# Shaping a nanobody against a DUF427 protein

The surface covered by this binder runs from a short helix, through a loop, and along a β-strand and its neighbors. It mixes aromatic and aliphatic side chains with several arginines. The target is a DUF427 domain-containing protein from Sciscionella, possibly one domain of it, and the binder is a 124-residue nanobody.

Target sequence: MTIARLNGEVLAESSETLVLDGKHYFPRRSVRSGYFRPVRSDENGASHYAVTIDGNTTECAELYGKVPDPRLADHVLFSGPVEIED

Starting nanobody: DVQLVESGGGLVHPGGSLRLSCAASGRNPFVLSMGWFRQAPGKDREFVAAINAVGGSTYYADSVQGRFTISRDNDKNSVYLQMNSLKPEDTAVYYCAASEDPKTRLRPEDVDYWGRGTQVTVSS

Computed backbone of the complex, before any changes:
Amino acid sequence: MTIARLNGEVLAESSETLVLDGKHYFPRRSVRSGYFRPVRSDENGASHYAVTIDGNTTECAELYGKVPDPRLADHVLFSGPVEIED
Amino acid sequence: DVQLVESGGGLVHPGGSLRLSCAASGRNPFVLSMGWFRQAPGKDREFVAAINAVGGSTYYADSVQGRFTISRDNDKNSVYLQMNSLKPEDTAVYYCAASEDPKTRLRPEDVDYWGRGTQVTVSS
């Protein structure tokens, strides 16, 4: 069971994360809470999102949509201050 | 997961106004691109307006430009269509549409969720 947590709040929890190069990619549907607003897209097909918790807005997630690697489709990679608990 | 529920349709005289609302229900923590399509009897469903999730850019079909305004609540998956100067040609079932692609212009192939539709009738 892998958990993504920010400031005590569980953002996602999954036993089916995809692990590539030491990074945990969560199935999009395993994201449990937060309001994720898109802030930009990159050339690799990921959309970058910020979440607001207790009035603090943090850019902390990449949602992979239509990307060349089908394993990453519909997966989220957390970054920045988000802690991953495996 | 996401279910779209339209409201605000009805019967109005030419030159009148209506405001359509669409709310997404169900659990989706990601802000969606949203918009409206319409289908008149005997015609194909056609694009009306969209507002994307990144930056809130708006897009309109030429036939409604300047008469219709799409808007949304910040940080919510609710969208509104203010329809002014309505014409008989605007008579159709209006469908809310949403996409998880945050920068789409809401092409039909990009739509992930469709609403059930609400009837708008412009008649004397």

Residues are numbered sequentially along each chain, without an antibody numbering scheme. All structures and effects on binding are computed estimates that have not been tested by experiment.

At the start, the nanobody's CDR1 loop forms a backbone hydrogen bond from each of Pro29 and Val31 to target Phe36. CDR2 and CDR3 both reach target Pro38, and acidic binder residues pair with positive charges around the site. Each mutant is built from, and compared with, the best design so far, called the template. Swaps always refer to the binder.

## 1. p.Pro102Leu

In a word, the prediction for p.Pro102Leu is "worse". In the template, this CDR3 proline rests against target Pro38, whereas the leucine mutant cannot be placed reliably on the target. Proline restricts backbone motion, so it may hold the loop in a useful shape. The template is unchanged.

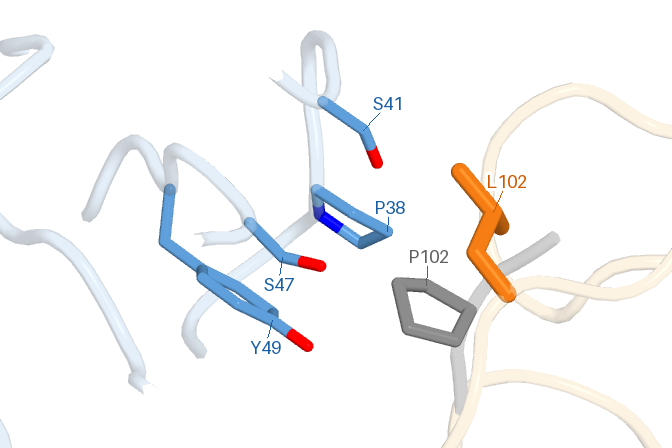
The p.Pro102Leu mutant is overlaid on the template's pose near target Pro38, Ser41, Ser47 and Tyr49, with the old side chain gray, the new one orange and target residues blue. Dashes in these pictures mark polar contacts in a single prediction; the text follows the consensus of the predictions, so the two can differ.

## 2. p.Asn28Tyr, p.Val31Arg and p.Gly55Asp

If p.Asn28Tyr, p.Val31Arg and p.Gly55Asp are made together, the binder is predicted to bind far better. In CDR1, Asn28 only grazes target Arg28, but tyrosine lies against it, a pairing that suits an aromatic ring and a cation. Binder Arg31 keeps valine's contacts with target Phe36, Arg37 and Pro38. It also reaches target Tyr35, leaning on it and forming a hydrogen bond, although it brings positive charge close to target Arg37. Position 55 in CDR2 has no lasting contact either way.

Elsewhere, binder Phe30 gains target Val76, binder Arg72 hydrogen-bonds to target Tyr35, and binder Glu100 loses its salt bridge to target Arg28. No single swap can be credited, and all three enter the template.

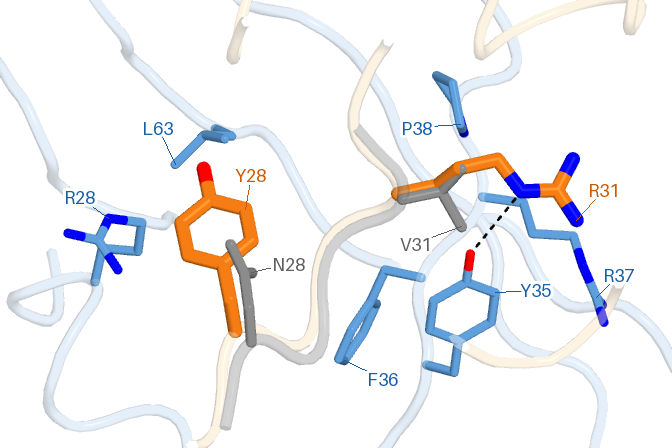
The swaps p.Val31Arg and p.Asn28Tyr are shown with target Arg28, Tyr35, Phe36, Arg37 and Pro38.

## 3. p.Pro29Leu

Introducing p.Pro29Leu is expected to lower binding. The CDR1 proline touches target Val31 and Phe36. Leucine keeps Val31 and the backbone bond to Phe36, but its side chain leaves that ring for target Arg32 and Ser33. Binder Arg31 and Arg72 lose their hydrogen bonds to target Tyr35, and binder Asp75 loses its salt bridge to target Arg37. These losses probably outweigh the new contacts, and Pro29 stays.

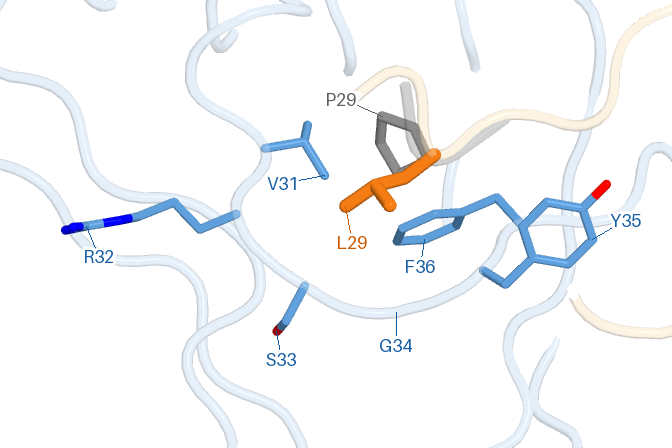
The swap p.Pro29Leu is shown beside the target segment from Val31 to Phe36.

## 4. p.Ala53Gln

Per the model, p.Ala53Gln probably lowers affinity sharply. Ala53 in CDR2 only brushes target Pro38, and with glutamine no dependable complex emerges. A light contact need not mean spare room, and the longer, polar side chain may not fit. The template keeps alanine.

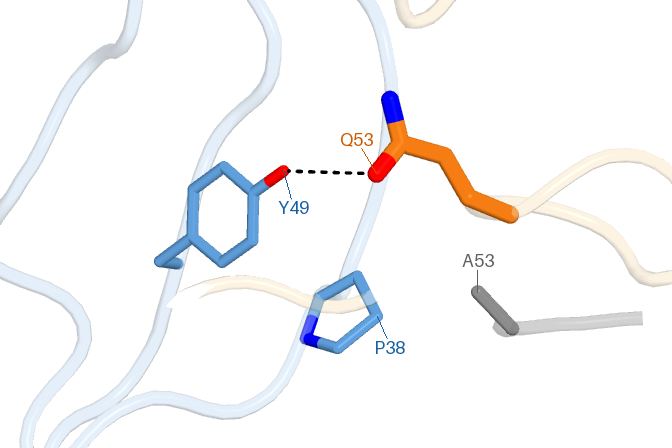
The swap p.Ala53Gln is shown with target Pro38 and Tyr49.

## 5. p.Arg31Thr

According to the prediction, the p.Arg31Thr mutant binds far worse than the template. Binder Arg31 extends across target Tyr35, Arg37 and Pro38, while the threonine mutant has no trustworthy placement. Threonine removes the repulsion from Arg37, but it is probably too short to replace arginine's contact and hydrogen bond with Tyr35. Arginine is retained.

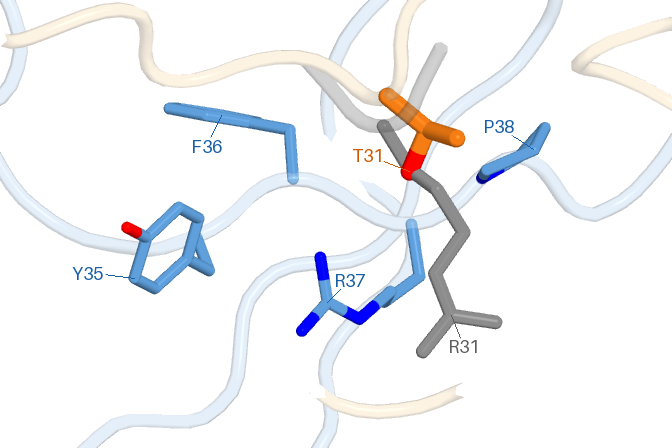
The swap p.Arg31Thr is shown with target Tyr35, Phe36, Arg37 and Pro38.

## 6. p.Pro29Ile, p.Phe30Leu and p.Val54Thr

The computed verdict on p.Pro29Ile, p.Phe30Leu and p.Val54Thr together is "far worse". In the template, binder Phe30 sits among target Arg28, Val31, Phe36, Tyr49, Leu63 and Val76, a largely hydrophobic patch. Binder Pro29 lies beside it, and binder Val54 touches target Pro38. The mutant's binding arrangement is uncertain. Losing the aromatic ring, loosening CDR1 or adding a hydroxyl beside Pro38 could each contribute, and none of the swaps is kept.

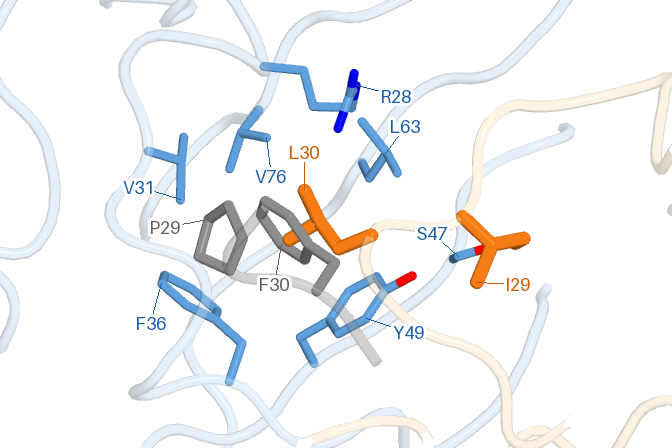
The swaps p.Phe30Leu and p.Pro29Ile are shown with target Arg28, Val31, Phe36, Tyr49, Leu63 and Val76.

## 7. p.Tyr28Phe

If p.Tyr28Phe is made, the modeled binding becomes far weaker. Binder Tyr28 lies against target Arg28, yet phenylalanine, which lacks only the hydroxyl, yields no convincing complex. A ring alone is apparently insufficient. The hydroxyl has no identified hydrogen bond to the target, so the contacts do not explain the size of the loss. Tyrosine stays.

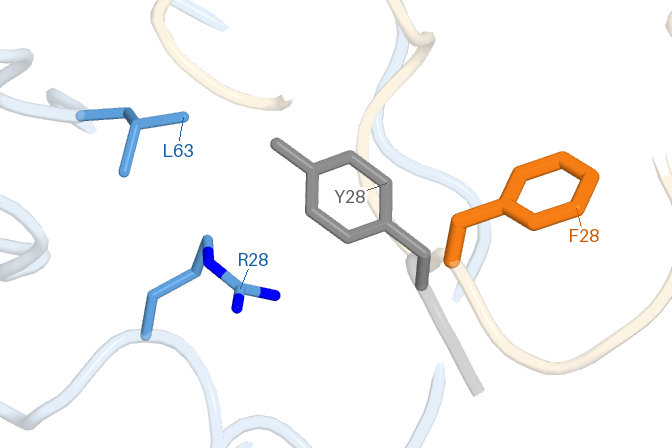
The swap p.Tyr28Phe is shown with target Arg28 and Leu63.

## 8. p.Pro29Trp

Introducing p.Pro29Trp is predicted to reduce binding greatly. Proline fits against target Val31 and Phe36, but the tryptophan mutant finds no reliable position. Its large, rigid ring system may crowd the target loop next to the backbone bond with Phe36. The template is unchanged.

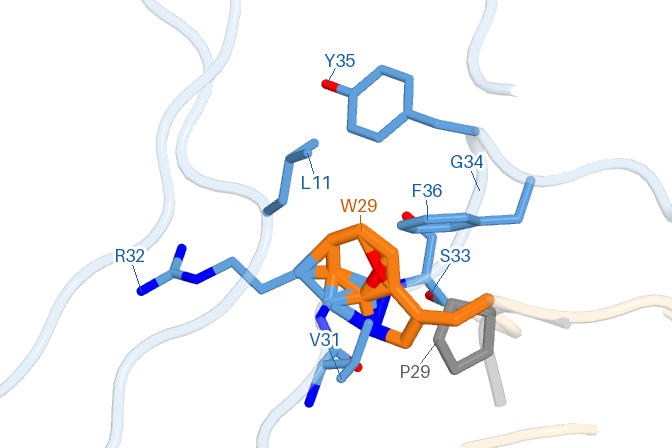
The swap p.Pro29Trp is shown with target Leu11 and the segment from Val31 to Phe36.

## 9. p.Pro29Gln

Per the model, p.Pro29Gln probably boosts affinity. Glutamine preserves proline's contacts with target Val31 and Phe36, including the backbone bond. It also reaches target Arg32 and Gly34 and hydrogen-bonds to the Gly34 backbone. A slender side chain with a polar tip seems to suit this loop, offering a bond that leucine cannot.

Binder Arg27 gains a backbone hydrogen bond to target Arg28, and binder Asn77 meets target Tyr35, although binder Asp1 now approaches the like charge of target Asp74. This mutant becomes the template.

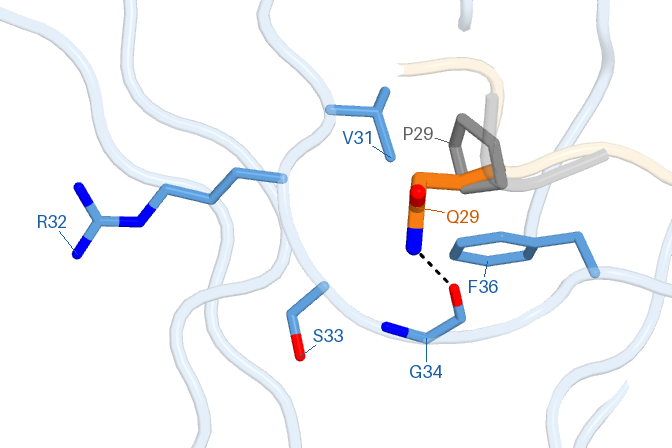
The swap p.Pro29Gln is shown with target Val31, Arg32, Ser33, Gly34 and Phe36.

## 10. p.Val54Ile

According to the prediction, the p.Val54Ile mutant binds better than the template. Valine in CDR2 touches only target Pro38, while isoleucine extends along the strand to target Val39 and Arg40. The extra carbon probably buries more surface while preserving the branched shape. Binder Arg27 loses its recent bond to target Arg28, but Ile54 is carried forward.

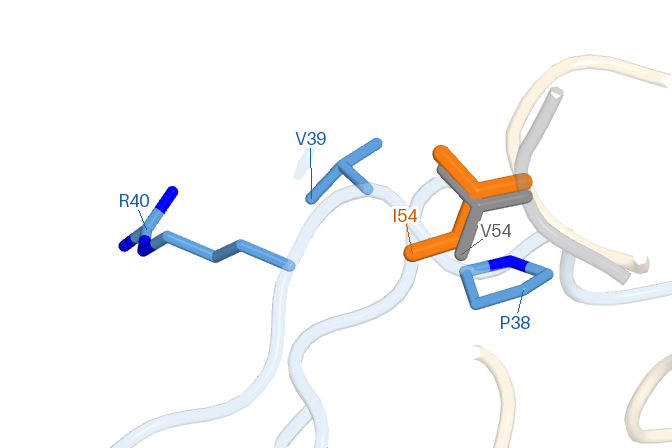
The swap p.Val54Ile is shown with target Pro38, Val39 and Arg40.

## 11. p.Tyr28Gln, p.Arg31Val and p.Glu100Leu

Summed up briefly, the prediction for p.Tyr28Gln, p.Arg31Val and p.Glu100Leu is "far worse". The swaps remove the ring beside target Arg28, the arginine reaching target Tyr35, and a CDR3 glutamate that only skims target Tyr49. No dependable complex results. The CDR1 changes are the likelier causes because they disturb more of the interface, but their effects cannot be separated. The template stands.

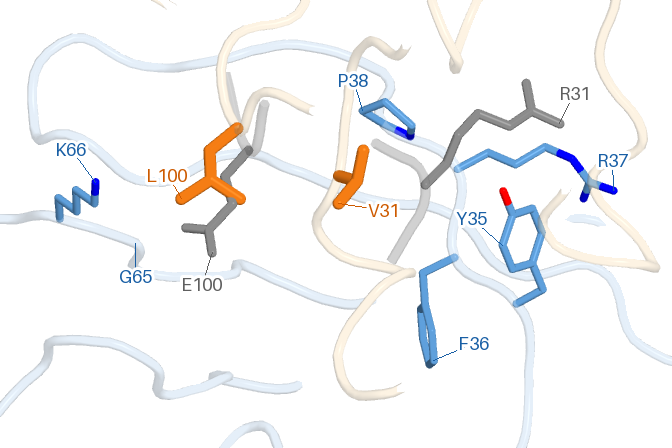
The swaps p.Arg31Val and p.Glu100Leu are overlaid on the template's pose near target Tyr35, Phe36, Arg37, Pro38 and Lys66.

## 12. p.Tyr28His, p.Phe30Leu and p.Lys103Arg

If p.Tyr28His, p.Phe30Leu and p.Lys103Arg are combined, the binder is expected to bind far worse. Histidine does not maintain tyrosine's contact with target Arg28. Binder Leu30 still touches target Arg28, Phe36 and Tyr49, but no longer reaches target Val31, Leu63 or Val76. In CDR3, arginine meets target Ser41 just as lysine does.

Binder Glu100 regains its salt bridge to target Arg28, which apparently cannot make up for the thinner CDR1 contact. All three swaps are discarded.

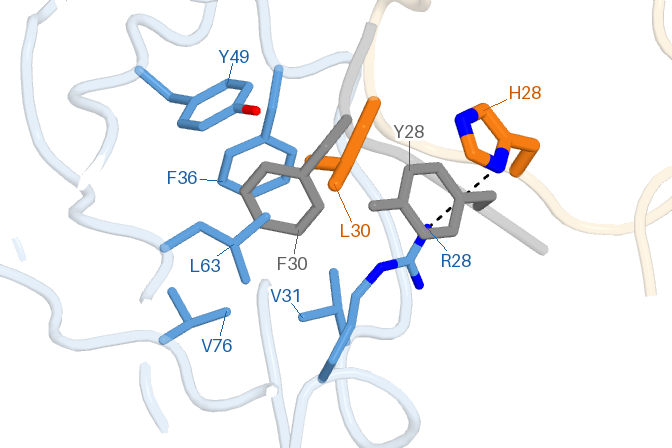
The swaps p.Phe30Leu and p.Tyr28His are shown with target Arg28, Val31, Phe36, Tyr49, Leu63 and Val76.

## 13. p.Tyr28Glu, p.Phe30Ser and p.Pro102Leu

Introducing p.Tyr28Glu, p.Phe30Ser and p.Pro102Leu causes a large drop in predicted binding. The mutant gives up both neighboring CDR1 rings and a proline that now touches target Pro38 and Ser47, and its placement is unreliable. Glutamate could in principle pair with target Arg28, but serine is poorly suited to the hydrophobic patch, and p.Pro102Leu is already unfavorable alone in an earlier template. None is adopted.

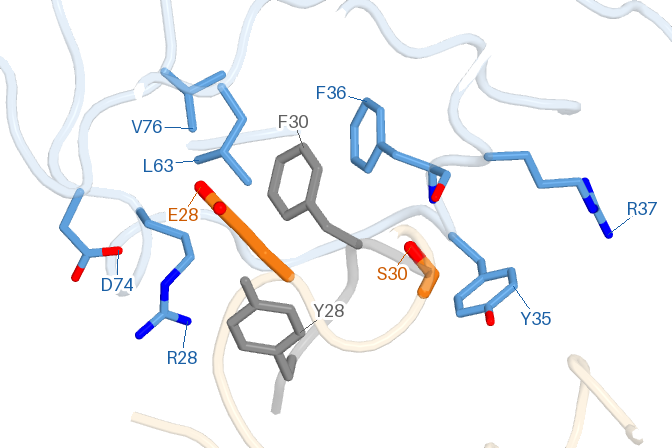
The swaps p.Phe30Ser and p.Tyr28Glu are overlaid on the template's pose near target Arg28, Phe36, Leu63, Asp74 and Val76.

## 14. p.Arg31Ile

Per the model, p.Arg31Ile probably weakens affinity a great deal. Arginine's contacts with target Tyr35, Arg37 and Pro38 give way to an uncertain complex. Isoleucine offers hydrophobic surface but, like threonine, branches close to the backbone and probably lacks the reach needed for Tyr35. Binder Arg31 remains.

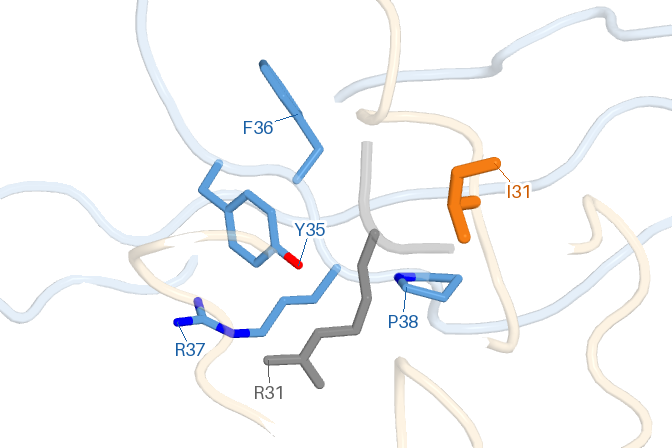
The swap p.Arg31Ile is overlaid on the template's pose near target Tyr35, Phe36, Arg37 and Pro38.

## 15. p.Arg31Gly

According to the prediction, the p.Arg31Gly mutant binds far worse than the template, and it cannot be positioned with confidence. Glycine could still form the backbone bond to target Phe36, but it has no side chain to lay across the neighboring residues and may make CDR1 too flexible. The swap is dropped.

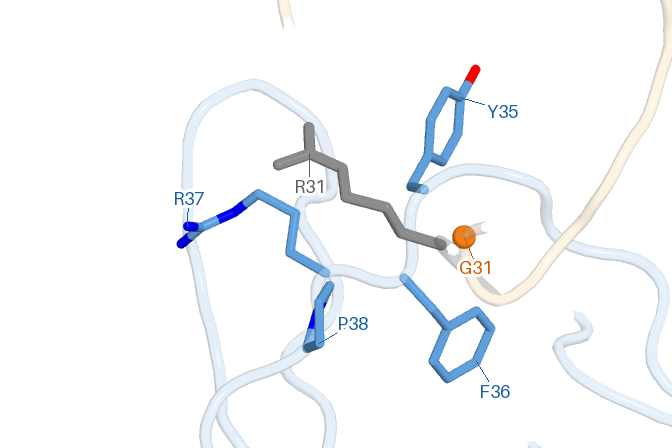
The swap p.Arg31Gly is shown with target Tyr35, Phe36, Arg37 and Pro38.

## 16. p.Ala53Glu

The model's short verdict on p.Ala53Glu is "far worse". Binder Ala53 now sits against target Pro38, and glutamate leaves no credible binding arrangement. Neutral glutamine fares similarly, which suggests that size or polarity matters here more than charge alone. Alanine stays.

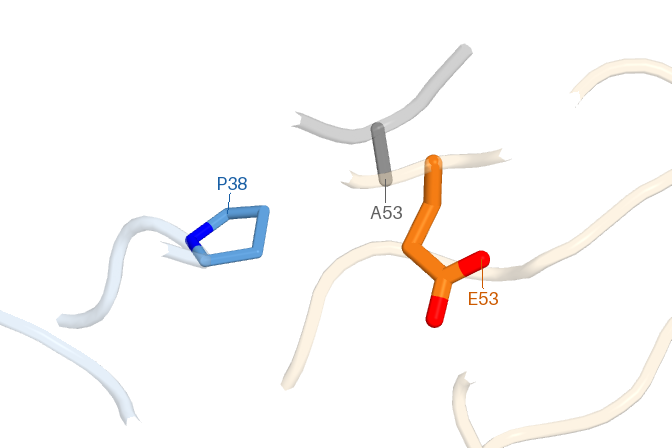
The swap p.Ala53Glu is shown with target Pro38.

## 17. p.Arg31Trp

If p.Arg31Trp is made, binding is predicted to be far weaker. Tryptophan keeps the backbone bond to target Phe36 and lies against Phe36, Arg37 and Pro38, but it misses target Tyr35. Binder Lys76 and Asn77 also lose their hydrogen bonds to Tyr35, and binder Tyr28 leaves target Arg28.

A new hydrogen bond from binder Arg27 to the backbone of target Arg29 and a salt bridge from binder Glu100 to target Arg28 do not compensate. Bulk evidently cannot replace arginine's flexible reach and polar tip, and the template is retained.

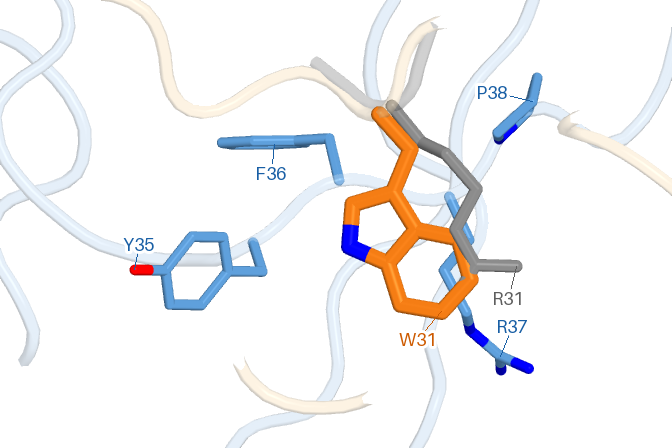
The swap p.Arg31Trp is shown with target Tyr35, Phe36, Arg37 and Pro38.

## 18. p.Phe30Lys

Introducing p.Phe30Lys is expected to lower binding steeply, and the model settles on no reliable complex. This swap changes only the ring that fills the patch around target Phe36, Tyr49, Leu63 and Val76. Lysine would cover that surface poorly and bring a positive charge into it, close to target Arg28. Phenylalanine is kept.

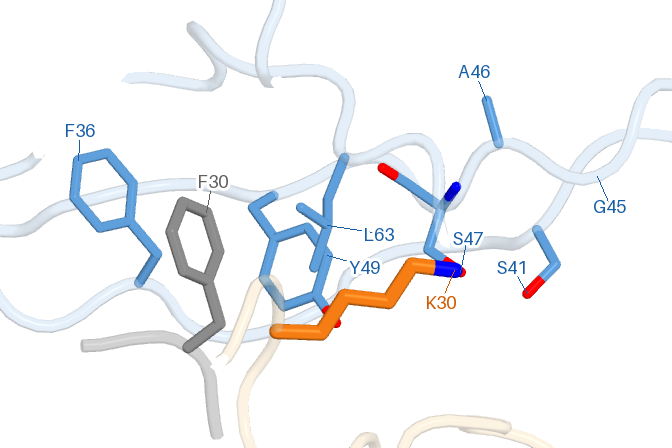
The swap p.Phe30Lys is overlaid on the template's pose near target Phe36, Ser41, Ser47, Tyr49 and Leu63.

## 19. p.Lys103Asn

Per the model, p.Lys103Asn probably raises affinity. The CDR3 lysine rests against target Ser41, whereas asparagine hardly reaches it, so the contacts do not explain the gain. Removing a flexible positive side chain near an arginine-rich surface may help, but that is conjecture. This mutant becomes the template.

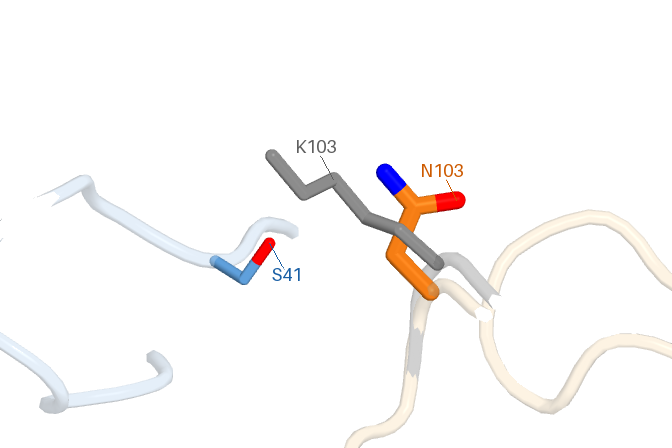
The swap p.Lys103Asn is shown with target Ser41.

## The resulting design

The best design carries p.Asn28Tyr, p.Pro29Gln, p.Val31Arg, p.Val54Ile, p.Gly55Asp and p.Lys103Asn. It is predicted to bind far better than the starting nanobody, with a confidently modeled interface.

Final nanobody: DVQLVESGGGLVHPGGSLRLSCAASGRYQFRLSMGWFRQAPGKDREFVAAINAIDGSTYYADSVQGRFTISRDNDKNSVYLQMNSLKPEDTAVYYCAASEDPNTRLRPEDVDYWGRGTQVTVSS

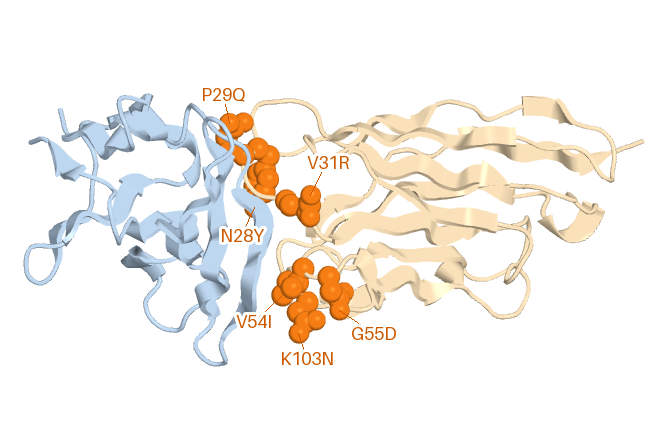
The whole final complex is shown with the target pale blue, the binder pale orange and the side chains that differ from the start as orange spheres.

## What the target asks of a binder

The predictions favor an interface centered on CDR1, with binder positions 29 and 31 hydrogen-bonded through their backbones to target Phe36. They favor tyrosine at 28 against target Arg28, glutamine at 29 to reach the target Gly34 backbone, and phenylalanine at 30 to fill the hydrophobic patch. At 31, arginine is preferred despite the nearby target Arg37. Its contact with target Tyr35 persists in the final model, although that hydrogen bond does not.

Around target Pro38, the models favor a small alanine at binder position 53, a branched isoleucine at 54 and a proline at 102. Asparagine is preferred to lysine at 103, while the contribution of binder Asp55 remains unknown. At the rim, binder Lys76 and Asn77 hydrogen-bond to target Tyr35. Binder Asp1 pairs with target Arg28 and Arg29, binder Asp75 with target Arg37, and binder Asp112 with target Lys66, though none of these is tested by a swap.

The predictions argue against losing the hydroxyl at binder position 28, placing leucine or tryptophan at 29, putting a positive charge at 30, substituting short or bulky side chains for arginine at 31, or adding long polar ones at 53. They also give no support for trading close CDR1 contact for an extra salt bridge.